# Antibody substitutions against a bacterial HEPN domain-containing protein

The target is a bacterial HEPN domain-containing protein: MSGRIDPSWLVFDSVENAEHDRCVDCFSRPDGSLGFEEFRRDVEDGGAWTPVQHYSGLSYKTKDEALLAARKAVVWLAEALERRTR

The starting antibody Fv, numbered sequentially along each chain: VH: QVQLQQSGPRLVRPSQTLSLTCAISGDSVSNQRYVWSWIRQSPSRGLEWLGRTFIFLGVVNDYAVSVKSRITVNPDTSRNQFTLQLNSVTPEDTALYYCARSQGHSPRYANYFDYWGQGTLVTVSS VL: QSALTQPASVSGSPGQSITISCTGTSSDVRIRYDVSWYQQHPDKAPKVLLYEVSKRPSGVSSRFSGSKSGNTASLTISGLQAEDQADYHCSSRADSRIVVFGGGTKLTVL

Modelled complex:
Amino acid sequence: MSGRIDPSWLVFDSVENAEHDRCVDCFSRPDGSLGFEEFRRDVEDGGAWTPVQHYSGLSYKTKDEALLAARKAVVWLAEALERRTR
Amino acid sequence: QVQLQQSGPRLVRPSQTLSLTCAISGDSVSNQRYVWSWIRQSPSRGLEWLGRTFIFLGVVNDYAVSVKSRITVNPDTSRNQFTLQLNSVTPEDTALYYCARSQGHSPRYANYFDYWGQGTLVTVSS
Amino acid sequence: QSALTQPASVSGSPGQSITISCTGTSSDVRIRYDVSWYQQHPDKAPKVLLYEVSKRPSGVSSRFSGSKSGNTASLTISGLQAEDQADYHCSSRADSRIVVFGGGTKLTVL
Repeated sequence: MSGRIDPSWLVFDSVENAEHDRCVDCFSRPDGSLGFEEFRRDVEDGGAWTPVQHYSGLSYKTKDEALLAARKAVVWLAEALERRTR
Repeated sequence: QVQLQQSGPRLVRPSQTLSLTCAISGDSVSNQRYVWSWIRQSPSRGLEWLGRTFIFLGVVNDYAVSVKSRITVNPDTSRNQFTLQLNSVTPEDTALYYCARSQGHSPRYANYFDYWGQGTLVTVSS
Repeated sequence: QSALTQPASVSGSPGQSITISCTGTSSDVRIRYDVSWYQQHPDKAPKVLLYEVSKRPSGVSSRFSGSKSGNTASLTISGLQAEDQADYHCSSRADSRIVVFGGGTKLTVL
């Protein structure tokens, strides 16, 4: 089991921090609910991504709700999204 | 039995727009599991990923920095295809162009191209 | 030029083992993600050979193996055969959304 991310969930967006040692994945579940999770890794050889918290236990109905919740929960995310210049 | 069939002109004049199409059979351009890319190859630069598109709660695009100001990749669900548009071409854009499918727009997923189109050699010359 | 550096060419005799390296450039590009390798015969599209550094798709010989250490990934071909003569490309990501390739390596089987 890949650290609380079910293989049936489809990731539709991913945002990394500046150091490339953290990411937030946003995903949809088969029932149509949306979620997110923060992962960390050592960027060195063999560094696997592991979940930081249990954010993936929460559910949202829309992409905007999931993103808003992620921005509140993950302190670096707002800056990373601004850097992306979406 | 996924197949990617490319089409488009093989000669484009400098400053014009290069346009190519990749028709998909055996899968759907709107399949949320996959990502659809354009990749080109030249003797001097080797393989160069240009950009991608996929459909998940709307169209999502990502483009290589080197071409970002000139490139557009669009999915077309009604024709089950995706297109490349590269503006303001120069002779340096002469290359063999491929479309390809991959899975994984997250760093946690494998990112490899499992199906490729047949290639279209595009020459940019006056 | 390329975000990933490969030797331009390598050669070996039938039966030998050879290794092709793929290294991130020292400026801004390091290999921070999984690596895939592609084999390309003349006039053919590339075909995936390895993914996730070392995994082989169905139908790819166990003579092909891969590894990664620090900023360098390696493709090893053991028991070299004439049909292994081809171009080999490595690929990884520059970040979660951007894909990069190595410059390619021409393998000659002598």

Nothing here is measured in an assay; every structure and every effect on binding is a model's prediction.

## CDR-H3 and the target's strands

The first mutant is heavy-chain P107A, in CDR-H3, where Pro107 rests against target Cys23 and Trp49. The predicted consequence of P107A is preserved binding, so the starting design remains the incumbent, the best so far and the parent of the next mutant.

Ala107 gives up target Trp49 but keeps Cys23, touches Glu16 and makes a backbone hydrogen bond to Ser14. Light-chain Arg32 gains a salt bridge to target Glu16 and a hydrogen bond to His20, while light-chain Ser96 loses its bond to Glu16. These gains and losses plausibly cancel.

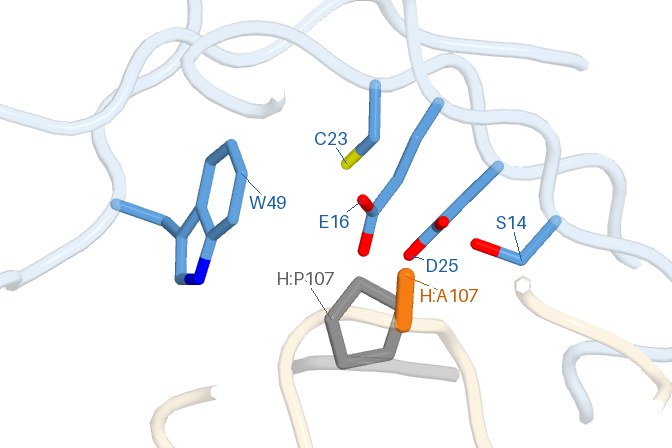
Heavy-chain P107A, with the old side chain gray, the new one orange, and target Ser14, Glu16, Cys23 and Trp49 blue. Dashes in these pictures mark polar contacts in a single prediction; the description keeps to bonds found in a majority of the models.

Heavy-chain H105P replaces a histidine that lies against target Val11 and Phe12 and hydrogen-bonds to their backbone. Honestly, the H105P mutant looks like an improvement in the model, and it becomes the incumbent. Pro105 forfeits the hydrogen bonds but extends its contact along the target strand to Asp13. Proline restricts backbone motion, so it may hold the loop in a shape that suits this surface.

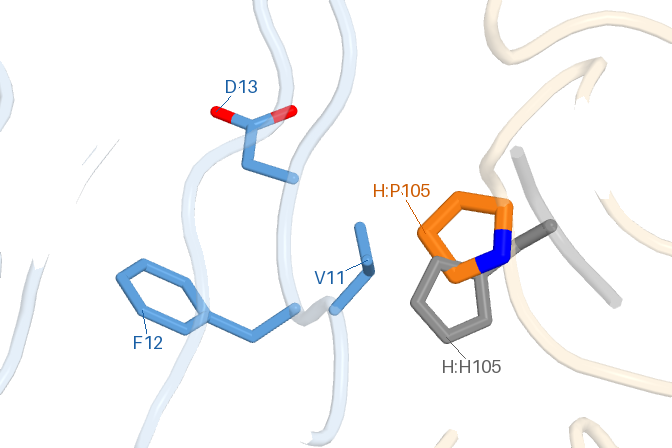
Heavy-chain H105P beside target Val11, Phe12 and Asp13.

Heavy-chain Y109N removes an aromatic ring that leans on target Val11. With Y109N applied, binding is expected to be reduced. Asn109 keeps no lasting contact with the target, probably because a short polar side chain cannot cover the valine.

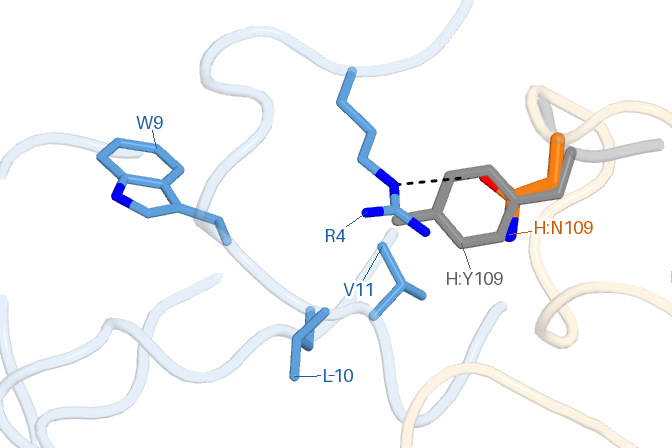
Heavy-chain Y109N with target Trp9, Leu10 and Val11.

## CDR-H2 alongside CDR-H3

Heavy-chain L57Y/S106Y changes both loops. In CDR-H2, Leu57 touches target Leu34 and Lys63, with a backbone hydrogen bond to the lysine. In CDR-H3, Ser106 touches target Val11 and hydrogen-bonds to Asp25. What L57Y/S106Y does, basically, is reduce predicted binding sharply. The model cannot place this mutant reliably. Crowding by the larger rings is a reasonable guess, but neither substitution can be singled out.

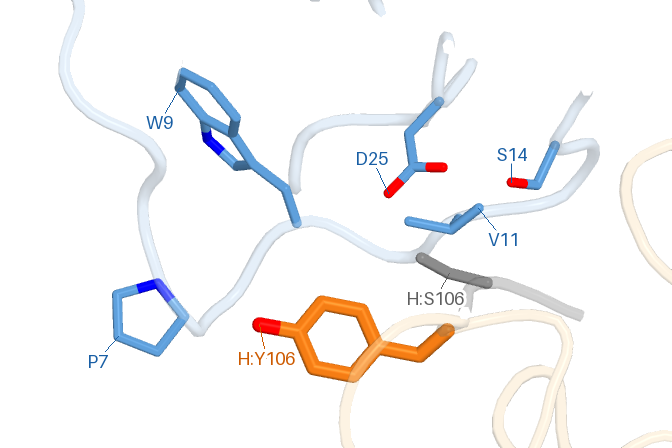
Heavy-chain S106Y, laid onto the incumbent's pose, with target Val11, Ser14 and Asp25.

Heavy-chain Y109E puts an acid in place of the tyrosine that covers target Val11. The computed consequence is weakened binding. Glu109 only grazes the valine; elsewhere, heavy-chain Arg108 gains contact with target Cys23, and heavy-chain Pro105 loses target Asp13. Taken with Y109N, this suggests that the position needs the broad nonpolar face that both replacements lack.

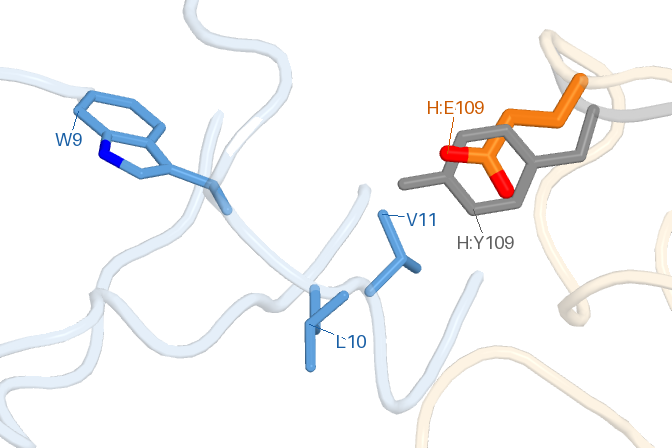
Heavy-chain Y109E with target Trp9, Leu10 and Val11.

Heavy-chain F54L alters a CDR-H2 phenylalanine that meets target Phe12. The F54L mutant looks like a step forward in the prediction, and the incumbent now carries H105P/F54L. Leu54 meets the same target ring, so the contacts do not explain the gain. A smaller hydrophobic side chain may simply fit more easily.

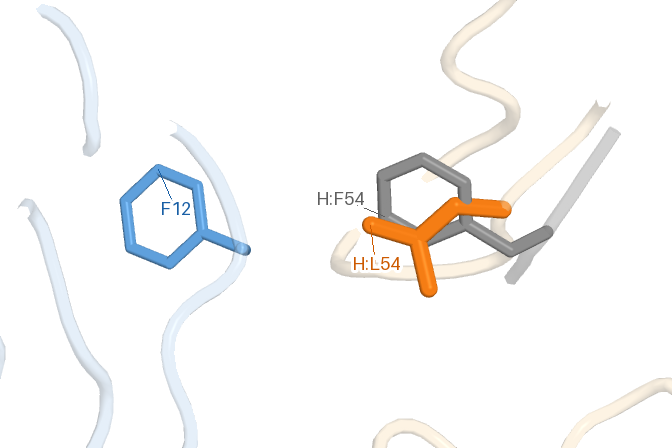
Heavy-chain F54L beside target Phe12.

## CDR-H3 at target Asp25

Heavy-chain S106A deletes the hydroxyl of the serine that touches target Val11 and bonds to Asp25. With S106A applied, modelled binding is greatly reduced. Ala106 still touches the valine but cannot bond to the aspartate, a likely cost. Light-chain Arg93 also loses its salt bridge to target Glu16, light-chain Arg32 comes near the like charge of target Arg41, and heavy-chain Arg108 picks up target Ile5.

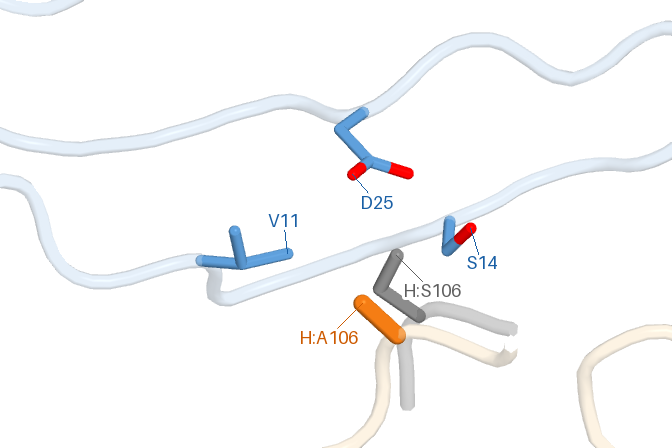
Heavy-chain S106A with target Val11, Ser14 and Asp25.

Heavy-chain S106T keeps a hydroxyl at this position beside target Val11 and Asp25, and adds a methyl group. What S106T does is cut predicted binding steeply.

Thr106 retains the serine's contacts, so the hydrogen bond alone is not enough. Target Glu16 loses heavy-chain Pro107 and its salt bridge with light-chain Arg93, although it gains a hydrogen bond and packing from light-chain Tyr33. Light-chain Arg32 also gains a backbone bond to target Arg41. The branched side chain may shift the neighbouring loops, which would make size matter as well as the hydroxyl.

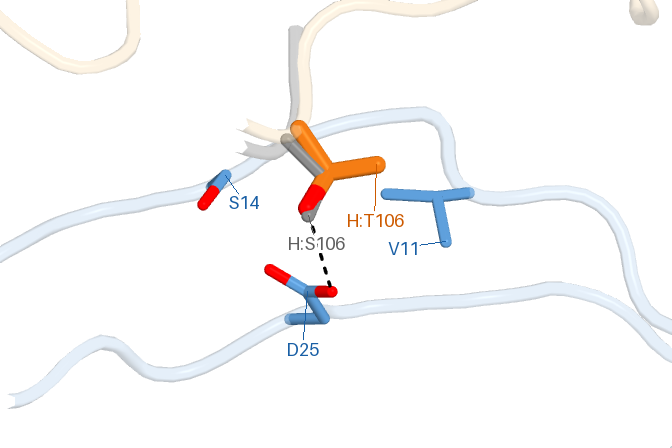
Heavy-chain S106T with target Val11, Ser14 and Asp25.

## The light-chain loops and heavy-chain Arg108

Light-chain Y33V shortens a CDR-L1 residue that, in the incumbent, lies against target Arg41. The predicted consequence is preserved binding, and the incumbent keeps its tyrosine. Val33 reaches the same arginine, suggesting that this contact does not require a ring.

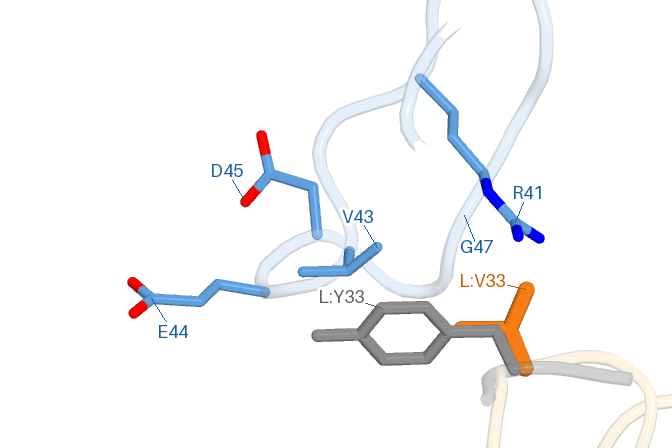
Light-chain Y33V near target Arg41 and Val43.

R108Q/R97K changes heavy-chain Arg108 and light-chain Arg97. The former makes a salt bridge with target Asp25 and lies against Phe39 and Trp49. The latter, in CDR-L3, touches target Arg84 despite their shared charge. Honestly, this mutant looks like a long step backward in the model.

Heavy-chain Gln108 keeps only target Phe39, and heavy-chain Pro107 loses target Glu16. Light-chain Lys97 stays beside target Arg84 and adds a salt bridge to Asp13. Losing the charge pair with target Asp25 is a plausible cause, though the substitutions are not tested separately.

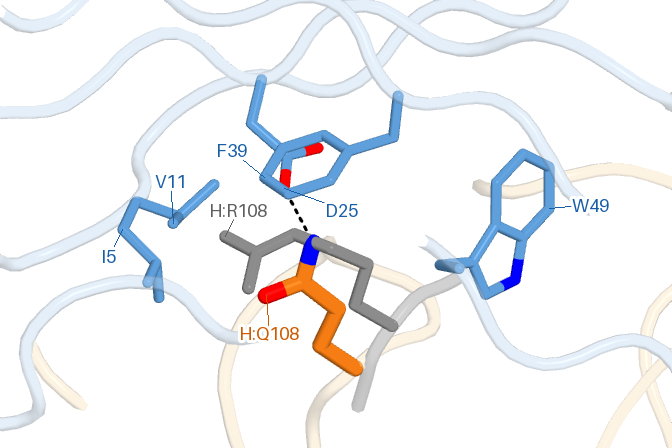
Heavy-chain R108Q with target Asp25, Phe39 and Trp49.

R108E/R97Y reverses the charge of heavy-chain Arg108, the partner of target Asp25, Phe39 and Trp49, and replaces light-chain Arg97 beside target Arg84. With both applied, binding is expected to fall drastically. No dependable pose emerges. A glutamate facing target Asp25 would probably be repelled, but the tyrosine may contribute too.

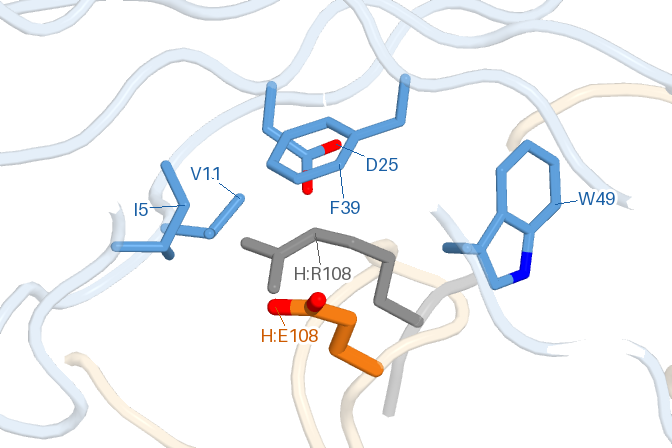
Heavy-chain R108E, laid onto the incumbent's pose, with target Asp25, Phe39 and Trp49.

## The Pro-Ser-Pro segment of CDR-H3

Heavy-chain S106N puts an amide where serine touches target Val11 and bonds to Asp25. What S106N does, basically, is weaken computed binding severely. The resulting pose is too uncertain to interpret. Asparagine can form hydrogen bonds but is larger, so the result fits the inference from alanine and threonine that this site wants a hydroxyl with minimal bulk.

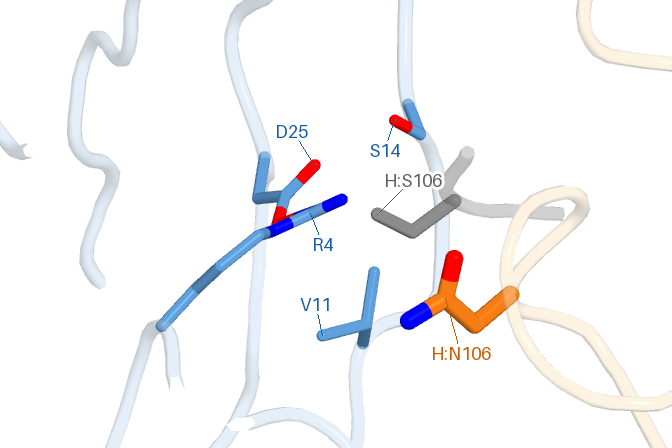
Heavy-chain S106N with target Val11, Ser14 and Asp25.

Heavy-chain P107Q replaces the proline now nestled among target Glu16, Cys23 and Trp49. The predicted consequence is much weaker binding. The model finds no convincing placement for the antibody. Since alanine is tolerated here in the starting design, glutamine's length and polarity are likelier causes than loss of the ring.

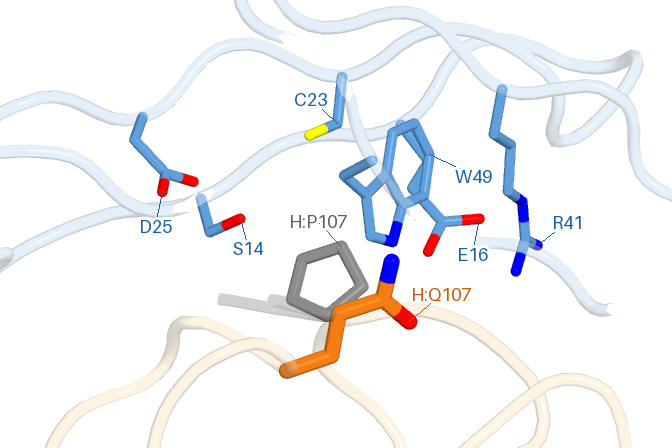
Heavy-chain P107Q with target Glu16, Cys23 and Trp49.

P105Y/R97E changes heavy-chain Pro105, which lies along target Val11, Phe12 and Asp13, and light-chain Arg97, which touches target Arg84. Frankly, the mutant looks like a large setback in the prediction. Neither new residue holds a steady contact, so the salt bridge one might expect between light-chain Glu97 and target Arg84 does not appear. The tyrosine may disturb CDR-H3, but its share of the loss is unknown.

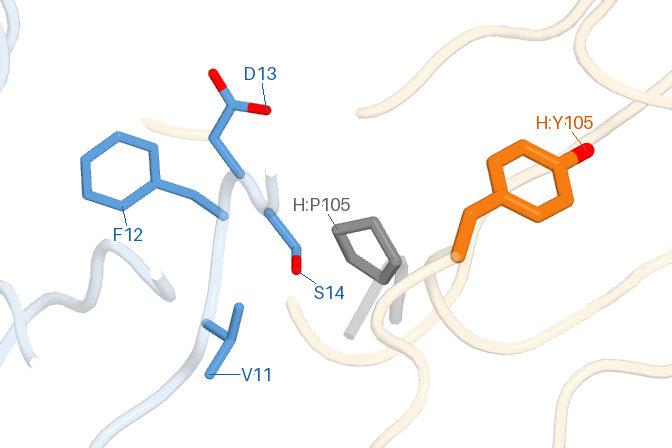
Heavy-chain P105Y with target Val11, Phe12 and Asp13.

## CDR-H1 and CDR-H2 at target Leu10 and Phe12

Heavy-chain Q32G/F56V shrinks Gln32 in CDR-H1, which touches target Leu10, and Phe56 in CDR-H2, which touches target Phe12, Ser28 and Leu34. With Q32G/F56V applied, predicted binding is greatly enhanced, and this mutant becomes the incumbent.

Heavy-chain Gly32 hardly reaches target Leu10. Heavy-chain Val56 now sits against that leucine and target Phe12, and makes a backbone hydrogen bond to target Lys63. Light-chain Arg97 gains a hydrogen bond to the backbone of target Arg84. Less bulk may let the loops settle more closely, though the credit belongs to the pair.

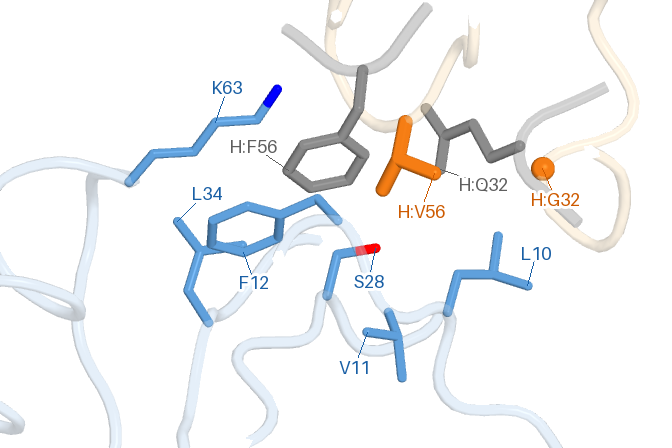
Heavy-chain Q32G/F56V with target Leu10, Phe12, Ser28, Leu34 and Lys63.

## The whole interface

The best design overall carries heavy-chain Q32G/F54L/F56V/H105P. It is predicted to bind far better than the start, and its interface is modelled with confidence.

Its sequence: VH: QVQLQQSGPRLVRPSQTLSLTCAISGDSVSNGRYVWSWIRQSPSRGLEWLGRTLIVLGVVNDYAVSVKSRITVNPDTSRNQFTLQLNSVTPEDTALYYCARSQGPSPRYANYFDYWGQGTLVTVSS VL: QSALTQPASVSGSPGQSITISCTGTSSDVRIRYDVSWYQQHPDKAPKVLLYEVSKRPSGVSSRFSGSKSGNTASLTISGLQAEDQADYHCSSRADSRIVVFGGGTKLTVL

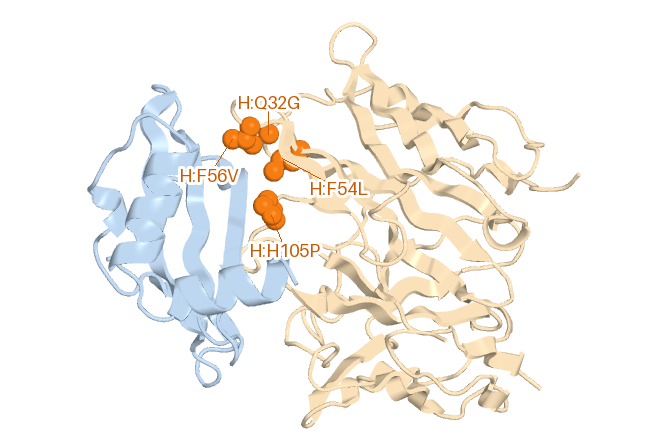
The final complex, with the target pale blue, the antibody pale orange, and side chains that differ from the start as orange spheres.

The predictions favor a CDR-H3 fitted closely to the target's strands. Heavy-chain Ser106 and Arg108 both engage target Asp25, and the arginine also covers target Phe39 and Trp49. Serine is preferred over every replacement tried, while the case for arginine rests on double mutants. Around them, the heavy chain does best with proline at 105, a compact residue such as proline or alanine at 107, and tyrosine at 109 against target Val11.

At target Leu10, Phe12 and Leu34, the predictions favor aliphatic side chains: heavy-chain Leu54, Leu57, and Val56 together with Gly32. In the final model, light-chain Arg32 and Arg93 supply positive charge to target Glu16, while light-chain position 33 accepts tyrosine or valine. Light-chain Arg97 stays beside a like charge, but it is never changed alone, so its own value is unsettled.

On the heavy chain, the predictions argue against extra bulk or a missing hydroxyl at 106, a long polar side chain at 107, asparagine or glutamate at 109 and, more tentatively, loss of the positive charge at 108.